Researcher: A backbone hydrogen bond gains little if it merely replaces one to water, so how does a small protein hold on to a site of strand, helix and loop? The target is a peptidase M24 domain-containing protein from an unclassified Undibacterium, possibly just one domain, and the binder has 88 residues.

Target: MSMFRKPKPVPANTVETNQQIAALVSVQNRIFPRLIDSLQAGVSTADVAMLADELAREHGVHSSLPLMNGFPAGISISVNQEIMNGVPRSDKLLKDGDVVKLAFGLHHQQRAFSMQNWTVQIGAGTAIAGDLLGPSEL

Starting binder: MKYILQMNMVAYLDDDGDLYLLITTVSLLDENGKIVSTVEEDFGNIEVDAEEVIEQIDIPAETGDSITLPFFDDDGEVYKTITLNFKN

Predicted structure:
């Protein structure tokens, strides 16, 4: 059973650090759509993690999660209600209808950090949004 | 329409090497990545370790006008709730 922790005050960032964070956010916004597109039935969470590592390398950035007390991957991928630590696994295969939470952060020289979580349901039409889906009619 | 729940966070590393996350925005995006709804508030800083790195917010399976997302303190009590609207 995990325990939530009370927030502690942190110092304000400099203007330069905030600019670096904005640049990391821009990279995340380019990477996440590629990760979302990879979420298909039969793909393992390890396959998605490998793509995340490759995309980080391609953009010349480093994932921040391994710096977070030794998280053993560059991305956390949680499926449905199985949420405990989201460690990618080659034997965890995605299925249509799965709700997938991707948690992926980047850092620049361990000085500027940005983290984003994107949560999406895989497949056509979504119970999350009801019958609003336009078409991915392929 | 499928929606994407996006949470943006910034992080700070303290002198002991502990990472703190500050949630800056929580947004719903459409399937094309366009923002449909956003809440920008001071959510406080979250001290992170490997077991608690990611707070997960499930998207409800039902449709409606909105979703409501609780945030929890160290005692497991709800300390903040936000509402994101699907309709605009």
């Amino acid at each position: 059973m995990s325990m939530f922790r009370k927030p502690k005050p942190v110092p304000a960032n400099t203007v330069e650090t905030n600019q670096q964070i904005a640049a990391l956010v821009s990279v995340q916004n380019r990477i996440f759509p590629r990760l979302i597109d990879s979420l298909q039935a039969g793909v393992s969470t390890a396959d998605v993690a490998m793509l995340a590592d490759e995309l980080a390398r391609e953009h010349g950035v480093h994932s921040s999660l391994p710096l977070m007390n030794g998280f053993p991957a560059g991305i956390s991928i949680s499926v449905n209600q199985e949420i405990m630590n989201g460690v990618p696994r080659s034997d965890k295969l995605l299925k249509d209808g799965d709700v997938v939470k991707l948690a992926f952060g980047l850092h620049h020289q361990q000085r500027a950090f940005s983290m984003q979580n994107w949560t999406v349901q895989i497949g056509a039409g979504t119970a999350i949004a009801g019958d609003l889906l336009g078409p991915s009619e392929l | 329409m499928k929606y994407i729940l996006q949470m943006n966070m910034v992080a700070y590393l303290d002198d002991d090497g502990d990472l703190y996350l500050l949630i800056t925005t929580v947004s719903l995006l459409d399937e094309n990545g366009k923002i449909v709804s956003t809440v920008e508030e001071d959510f406080g800083n979250i001290e992170v370790d490997a077991e608690e790195v990611i707070e997960q917010i499930d998207i409800p399976a039902e449709t409606g006008d909105s979703i409501t997302l609780p945030f929890f303190d160290d005692d497991g009590e709800v300390y903040k709730t936000i509402t994101l609207n699907f309709k605009n």

Modeller: Every structure and binding outcome here is computed rather than measured. The binder's first strand starts out paired with the target's, through backbone hydrogen bonds from binder L5, M7 and M9 to target T119, N117 and M115.

Researcher: Is the binder improved by A to G at position 11 with F to K at position 72?

Modeller: It appears so in the predictions, and this candidate becomes the template, our best so far. Binder A11 rests against target F113, whereas G11 forms a backbone hydrogen bond with it, extending the pairing. K72 gives up a faint contact with target F4. Removing the methyl may let the strands close, though neither mutation is tested alone.

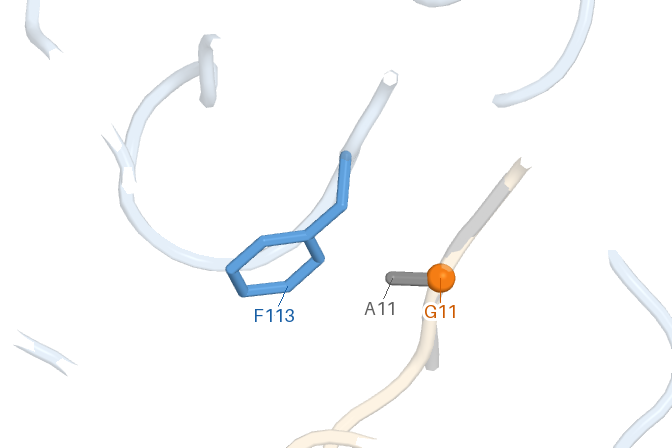
A to G at binder position 11 beside target F113, with the old side chain gray, the new one orange and target residues blue. Here and below, any dashes link polar atoms that lie close in one sampled model; the text counts only contacts that most of the models share.

Researcher: Does E to R at position 77 make a better or a worse binder?

Modeller: Neither; predicted binding stays comparable, and the template stands. This loop glutamate has no lasting target contact, and arginine only grazes target F4.

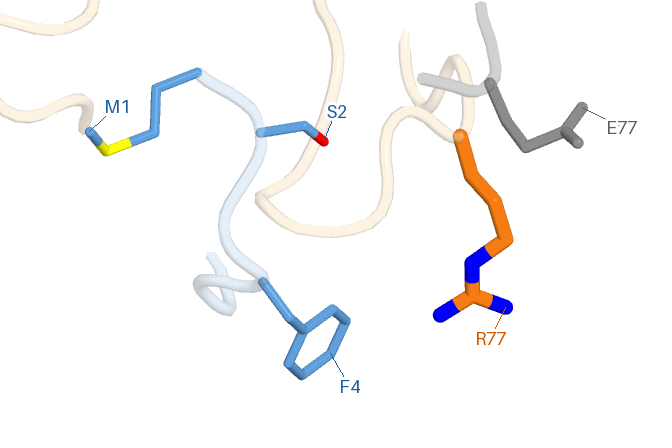
E to R at binder position 77, with target M1, S2 and F4.

Researcher: Is binding impaired by E to K at position 55?

Modeller: Yes, it is predicted to suffer, so E55 stays. Lysine loses the loop's slight contact with target M84. The binder shifts, gaining contacts with target S114 while binder L21 leaves target M115. Reversing the charge may be unfavorable, but the contacts give no clear cause.

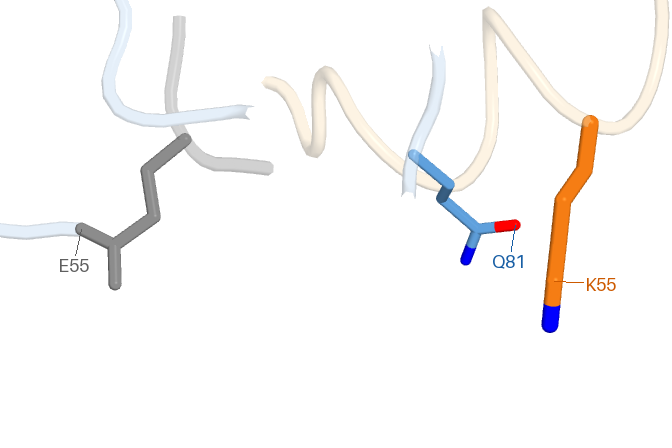
E to K at binder position 55 near target Q81, with the old binder laid onto the new pose.

Researcher: Is the candidate with D to E at position 58 worse than the template?

Modeller: No, it is predicted to be better, and becomes the template. The aspartate makes no regular contact, while the longer glutamate just reaches target K101. The pose moves, and binder N8 gains hydrogen bonds to target S114 and M115. The S114 bond also appears in the weaker K55 candidate, so it cannot explain the gain alone.

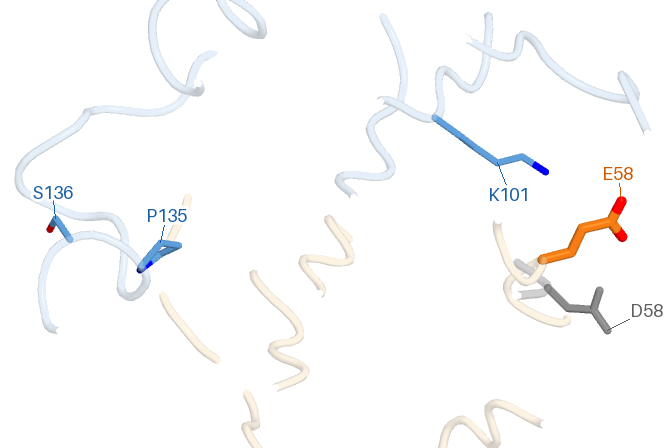
D to E at binder position 58, with target K101, P135 and S136.

Researcher: Do L to F at position 19 and E to F at position 58 improve it?

Modeller: It appears not; the prediction hardly changes, and neither is kept. On the second strand, F19 retains leucine's contacts with target M68 and F113 and adds S64 and L67. F58 brushes target K101 and T119. The binder shifts and loses hydrogen bonds to target Q116 and N117, perhaps offsetting the extra packing.

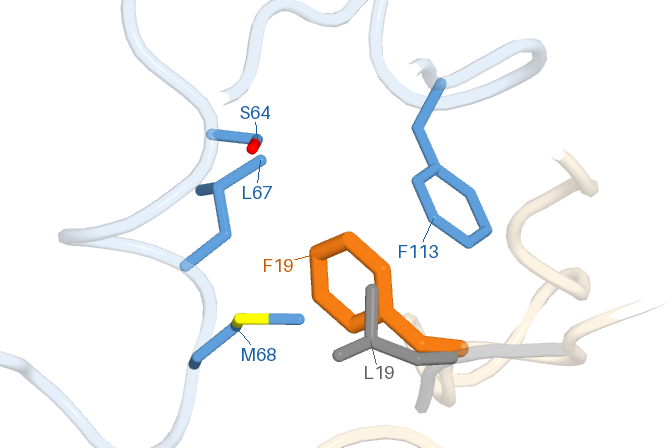
L to F at binder position 19, with target S64, L67, M68 and F113.

Researcher: For better or worse, what comes of M to S at position 9 with V to A at position 53?

Modeller: A worse binder is predicted, and both are dropped. S9 keeps the backbone bond to target M115 but loses methionine's packing there. Binder V53 lies against target M68 and M115 and hydrogen-bonds through backbone to N117; alanine merely grazes M68. Together, the smaller side chains probably leave this hydrophobic patch poorly covered.

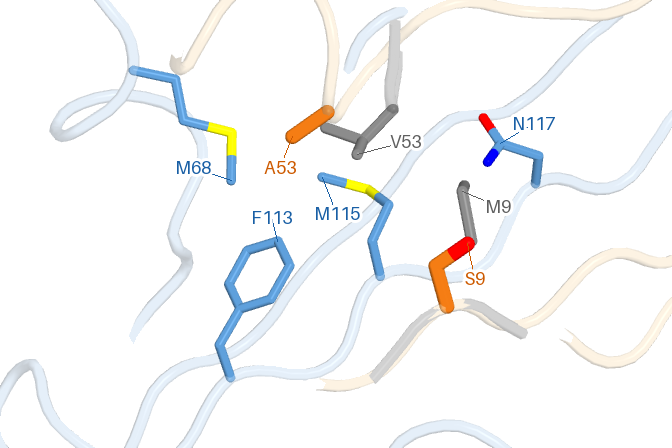
M to S at binder position 9 and V to A at 53, with target M68, F113, M115 and N117.

Researcher: Does E to Q at position 52 impair binding?

Modeller: Yes, severely in the prediction, so E52 stays. This loop glutamate forms a salt bridge with target R5, and with glutamine the binder cannot be placed reliably. The two side chains are similar in size, which suggests that the charge matters to this template.

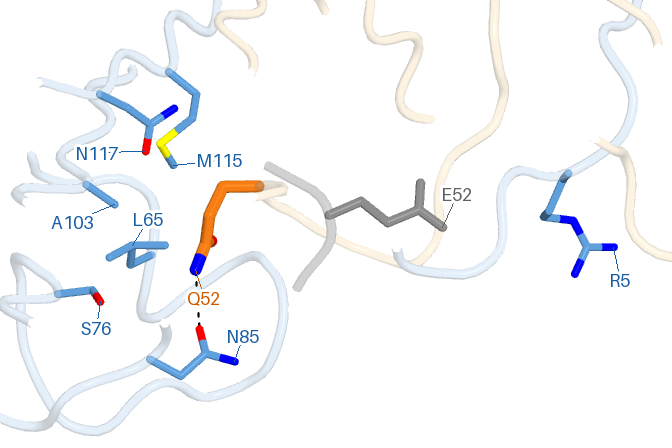
E to Q at binder position 52, with target residues including R5, N85, M115 and N117.

Researcher: Is a candidate with L to F at position 21 and G to Y at position 33 worse than the template?

Modeller: No, its predicted binding is better, and both carry forward. As the pose adjusts, binder position 21 trades target F113 for M68 and M115, whose flexible sulfur-containing side chains suit an aromatic ring. Binder G33 has no steady partner, but Y33 nestles against target P33, I36 and W118 and hydrogen-bonds to D37. Either ring, or both, could account for the gain.

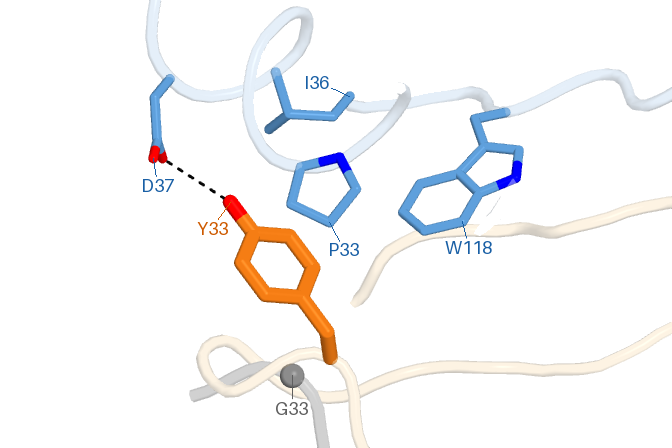
G to Y at binder position 33, with target P33, I36, D37 and W118 and the old binder laid onto the new pose.

Researcher: Is the binder improved by L to E at position 29 with E to D at position 62?

Modeller: It appears not; predicted binding worsens sharply, with no dependable pose, and the template stands. In it, binder L29 sits against target W118, and binder E62 against target A129. Putting a charge against tryptophan's hydrophobic face is the likelier problem, but shortening position 62 may contribute.

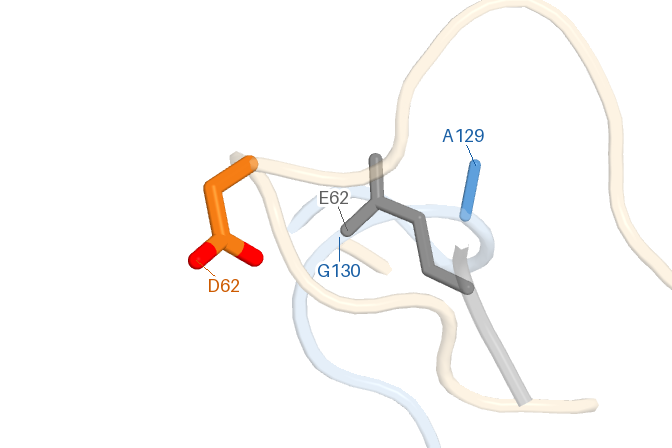
E to D at binder position 62, with target A129 and G130 and the variant laid onto the earlier pose.

Researcher: Does M to I at position 7 help or hurt?

Modeller: Neither; the candidate is predicted to be comparable and is not adopted. Both residues bond to target N117 through the backbone, which isoleucine, well suited to strands, offers just as methionine does.

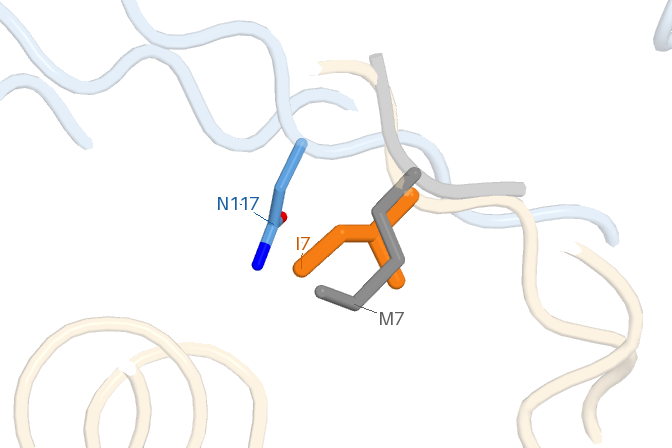
M to I at binder position 7, with target N117.

Researcher: Is binding impaired by V to F at position 10 with G to I at position 44?

Modeller: No, it is predicted to be preserved, and the template stays. Binder V10 meets target I21 on a helix, and phenylalanine reaches V25 too. Loop position 44 stays clear of the target either way. The binder shifts and its Y3 leaves target I128, possibly cancelling any benefit.

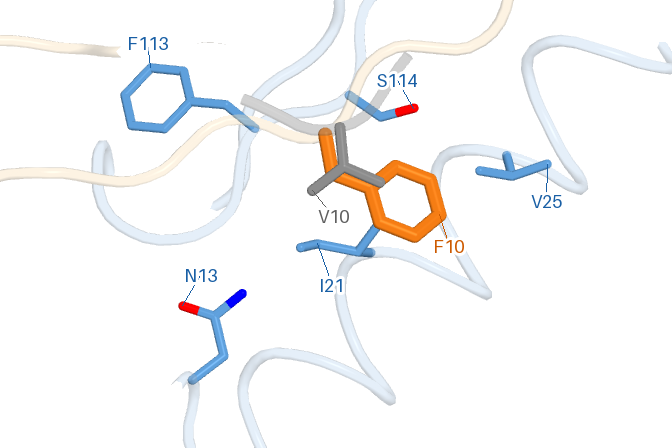
V to F at binder position 10, with target N13, I21, V25, F113 and S114.

Researcher: Is the candidate with E to A at position 58, D to V at position 73 and F to I at position 86 worse than the template?

Modeller: No, they are comparable in the prediction, and none is kept. The old residues touch target K101 (lightly), F4 and A129 respectively, and their replacements make no lasting contact. These contacts seem dispensable here, even that of E58.

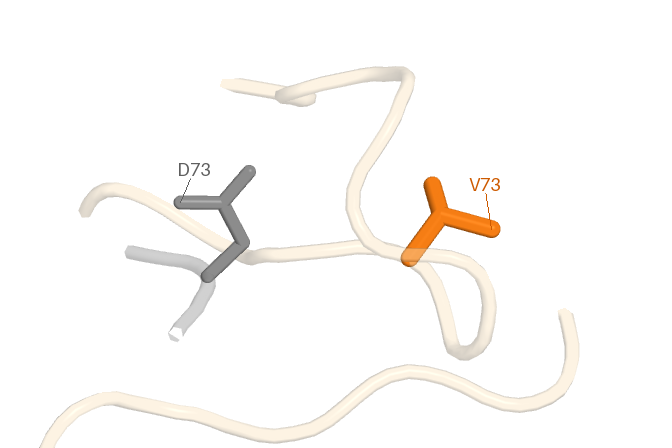
D to V at binder position 73, with the old binder laid onto the new pose and no target residue near enough to draw.

Researcher: Do G to M at position 11, E to D at position 47 and Y to Q at position 79 improve the binder?

Modeller: It appears not; predicted binding worsens, and all are dropped. M11 packs against target M68, F113 and M115 but lacks glycine's backbone bond. Binder position 47 moves from target K8 to R5, and Q79 loses tyrosine's contact with target F4. Alanine at 11 also lacks that bond, suggesting that a side chain obstructs pairing, though the blame may be shared.

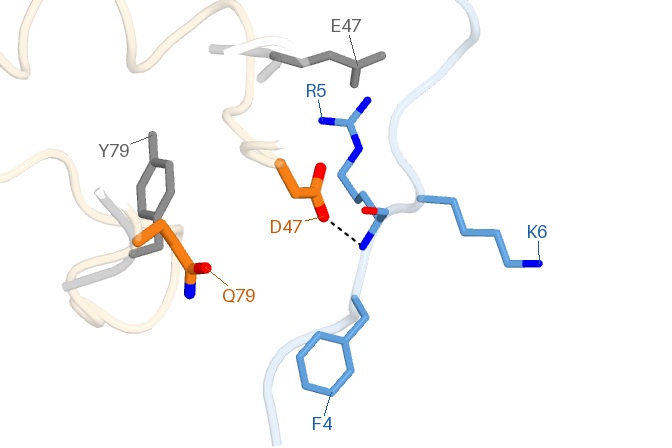
E to D at binder position 47 and Y to Q at 79, with target F4, R5 and K6 and the old binder laid onto the new pose.

Researcher: Is it a better or a worse binder with Y to F at position 33, E to Q at position 47 and I to N at position 54?

Modeller: A far worse one is predicted, so the template stands. F33, lacking the hydroxyl that bonds to target D37, moves from the W118 patch to target V99, T119 and Q121. Q47 loses target K8. Binder position 54 exchanges target M68, F71 and S76 for K101 and T119, and binder I4 leaves target W118 and V120. Several anchors go at once, so no single cause can be assigned.

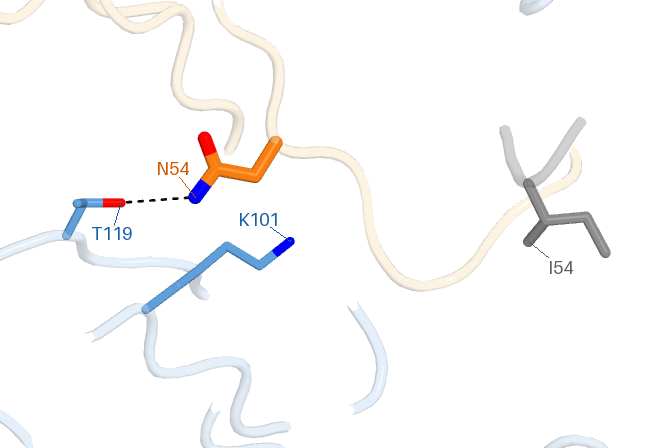
I to N at binder position 54, with target K101 and T119 and the old binder laid onto the new pose.

Researcher: Is binding impaired by M to I at position 7, E to D at position 58 and I to E at position 59?

Modeller: Not at all; it is predicted to be enhanced, and this becomes the template. I7 keeps the backbone bond to target N117. The restored D58 and new E59 lose light contacts with target K101 and with Q81, L132 and L133, respectively. In the shifted pose, binder Q6 hydrogen-bonds to target N29, and binder N45 pairs backbones with target K8. I7 alone changes little, so the loop mutations may help indirectly.

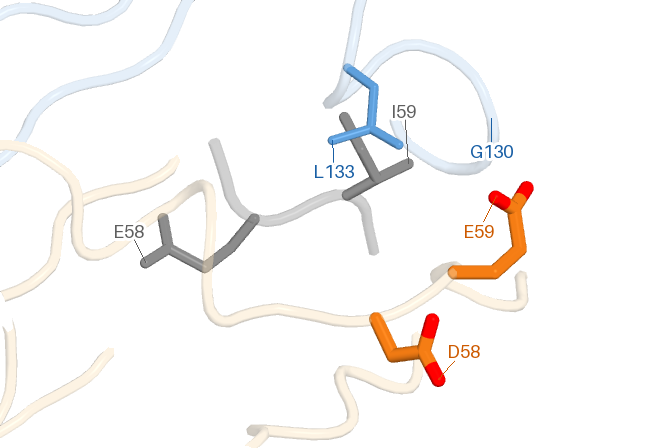
I to E at binder position 59 and E to D at 58, with target G130 and L133 and the old binder laid onto the new pose.

Researcher: Is the candidate with A to S at position 61 worse than the template?

Modeller: No, predicted binding is comparable, and A61 stays. Neither small residue on this strand engages the target, although binder F86 loses touch with target I128.

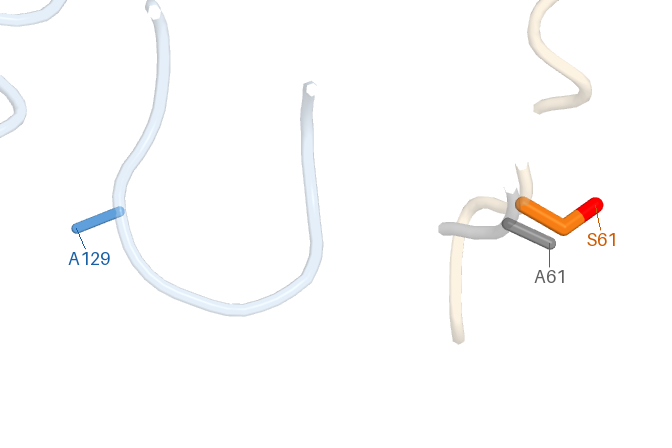
A to S at binder position 61, with target A129.

Researcher: Which design is best overall?

Modeller: The current template, carrying I7, G11, F21, Y33, E59 and K72. It is predicted to bind far better than the start, with a confidently modelled interface.

Final binder: MKYILQINMVGYLDDDGDLYFLITTVSLLDENYKIVSTVEEDFGNIEVDAEEVIEQIDEPAETGDSITLPFKDDDGEVYKTITLNFKN

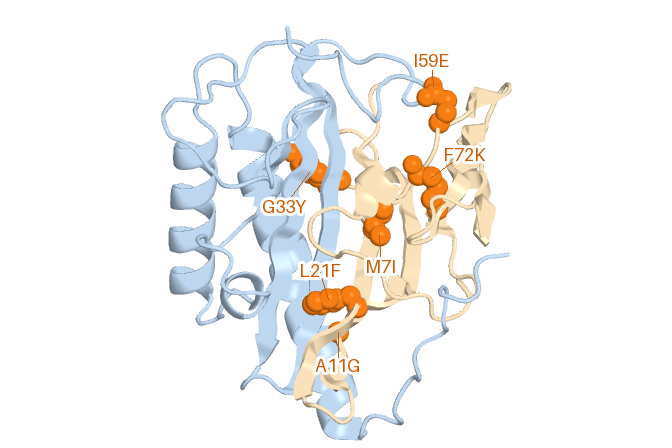
The whole final complex, target pale blue and binder pale orange, with side chains that differ from the start as orange spheres.

Researcher: What does this target want from a binder?

Modeller: The predictions favor a strand whose positions 5, 7, 9 and 11 pair with target T119, N117, M115 and F113, with glycine at 11. They favor hydrophobic cover on both sides: binder M9, L19 and F21 over target M68, F113 and M115, and binder I4, L29 and Y33 around target W118, with the tyrosine also bonding to target D37.

Polar partners complete the final model, with binder Q6 and N8 bonding to target N29 and Q116, and binder E47 and E55 forming salt bridges with target K8 and K101. Keep E52 acidic too, although its bridge to target R5 is not seen in that model.

The predictions argue against neutralizing position 52 or reversing the charge at 55. Less certainly, since those mutations come in groups, they disfavor a charge at 29, a large side chain at 11, shrinking 9 and 53 together, and stripping the hydroxyl from 33 while making 54 polar. Extra bulk at 10 or 19 brings no evident predicted gain.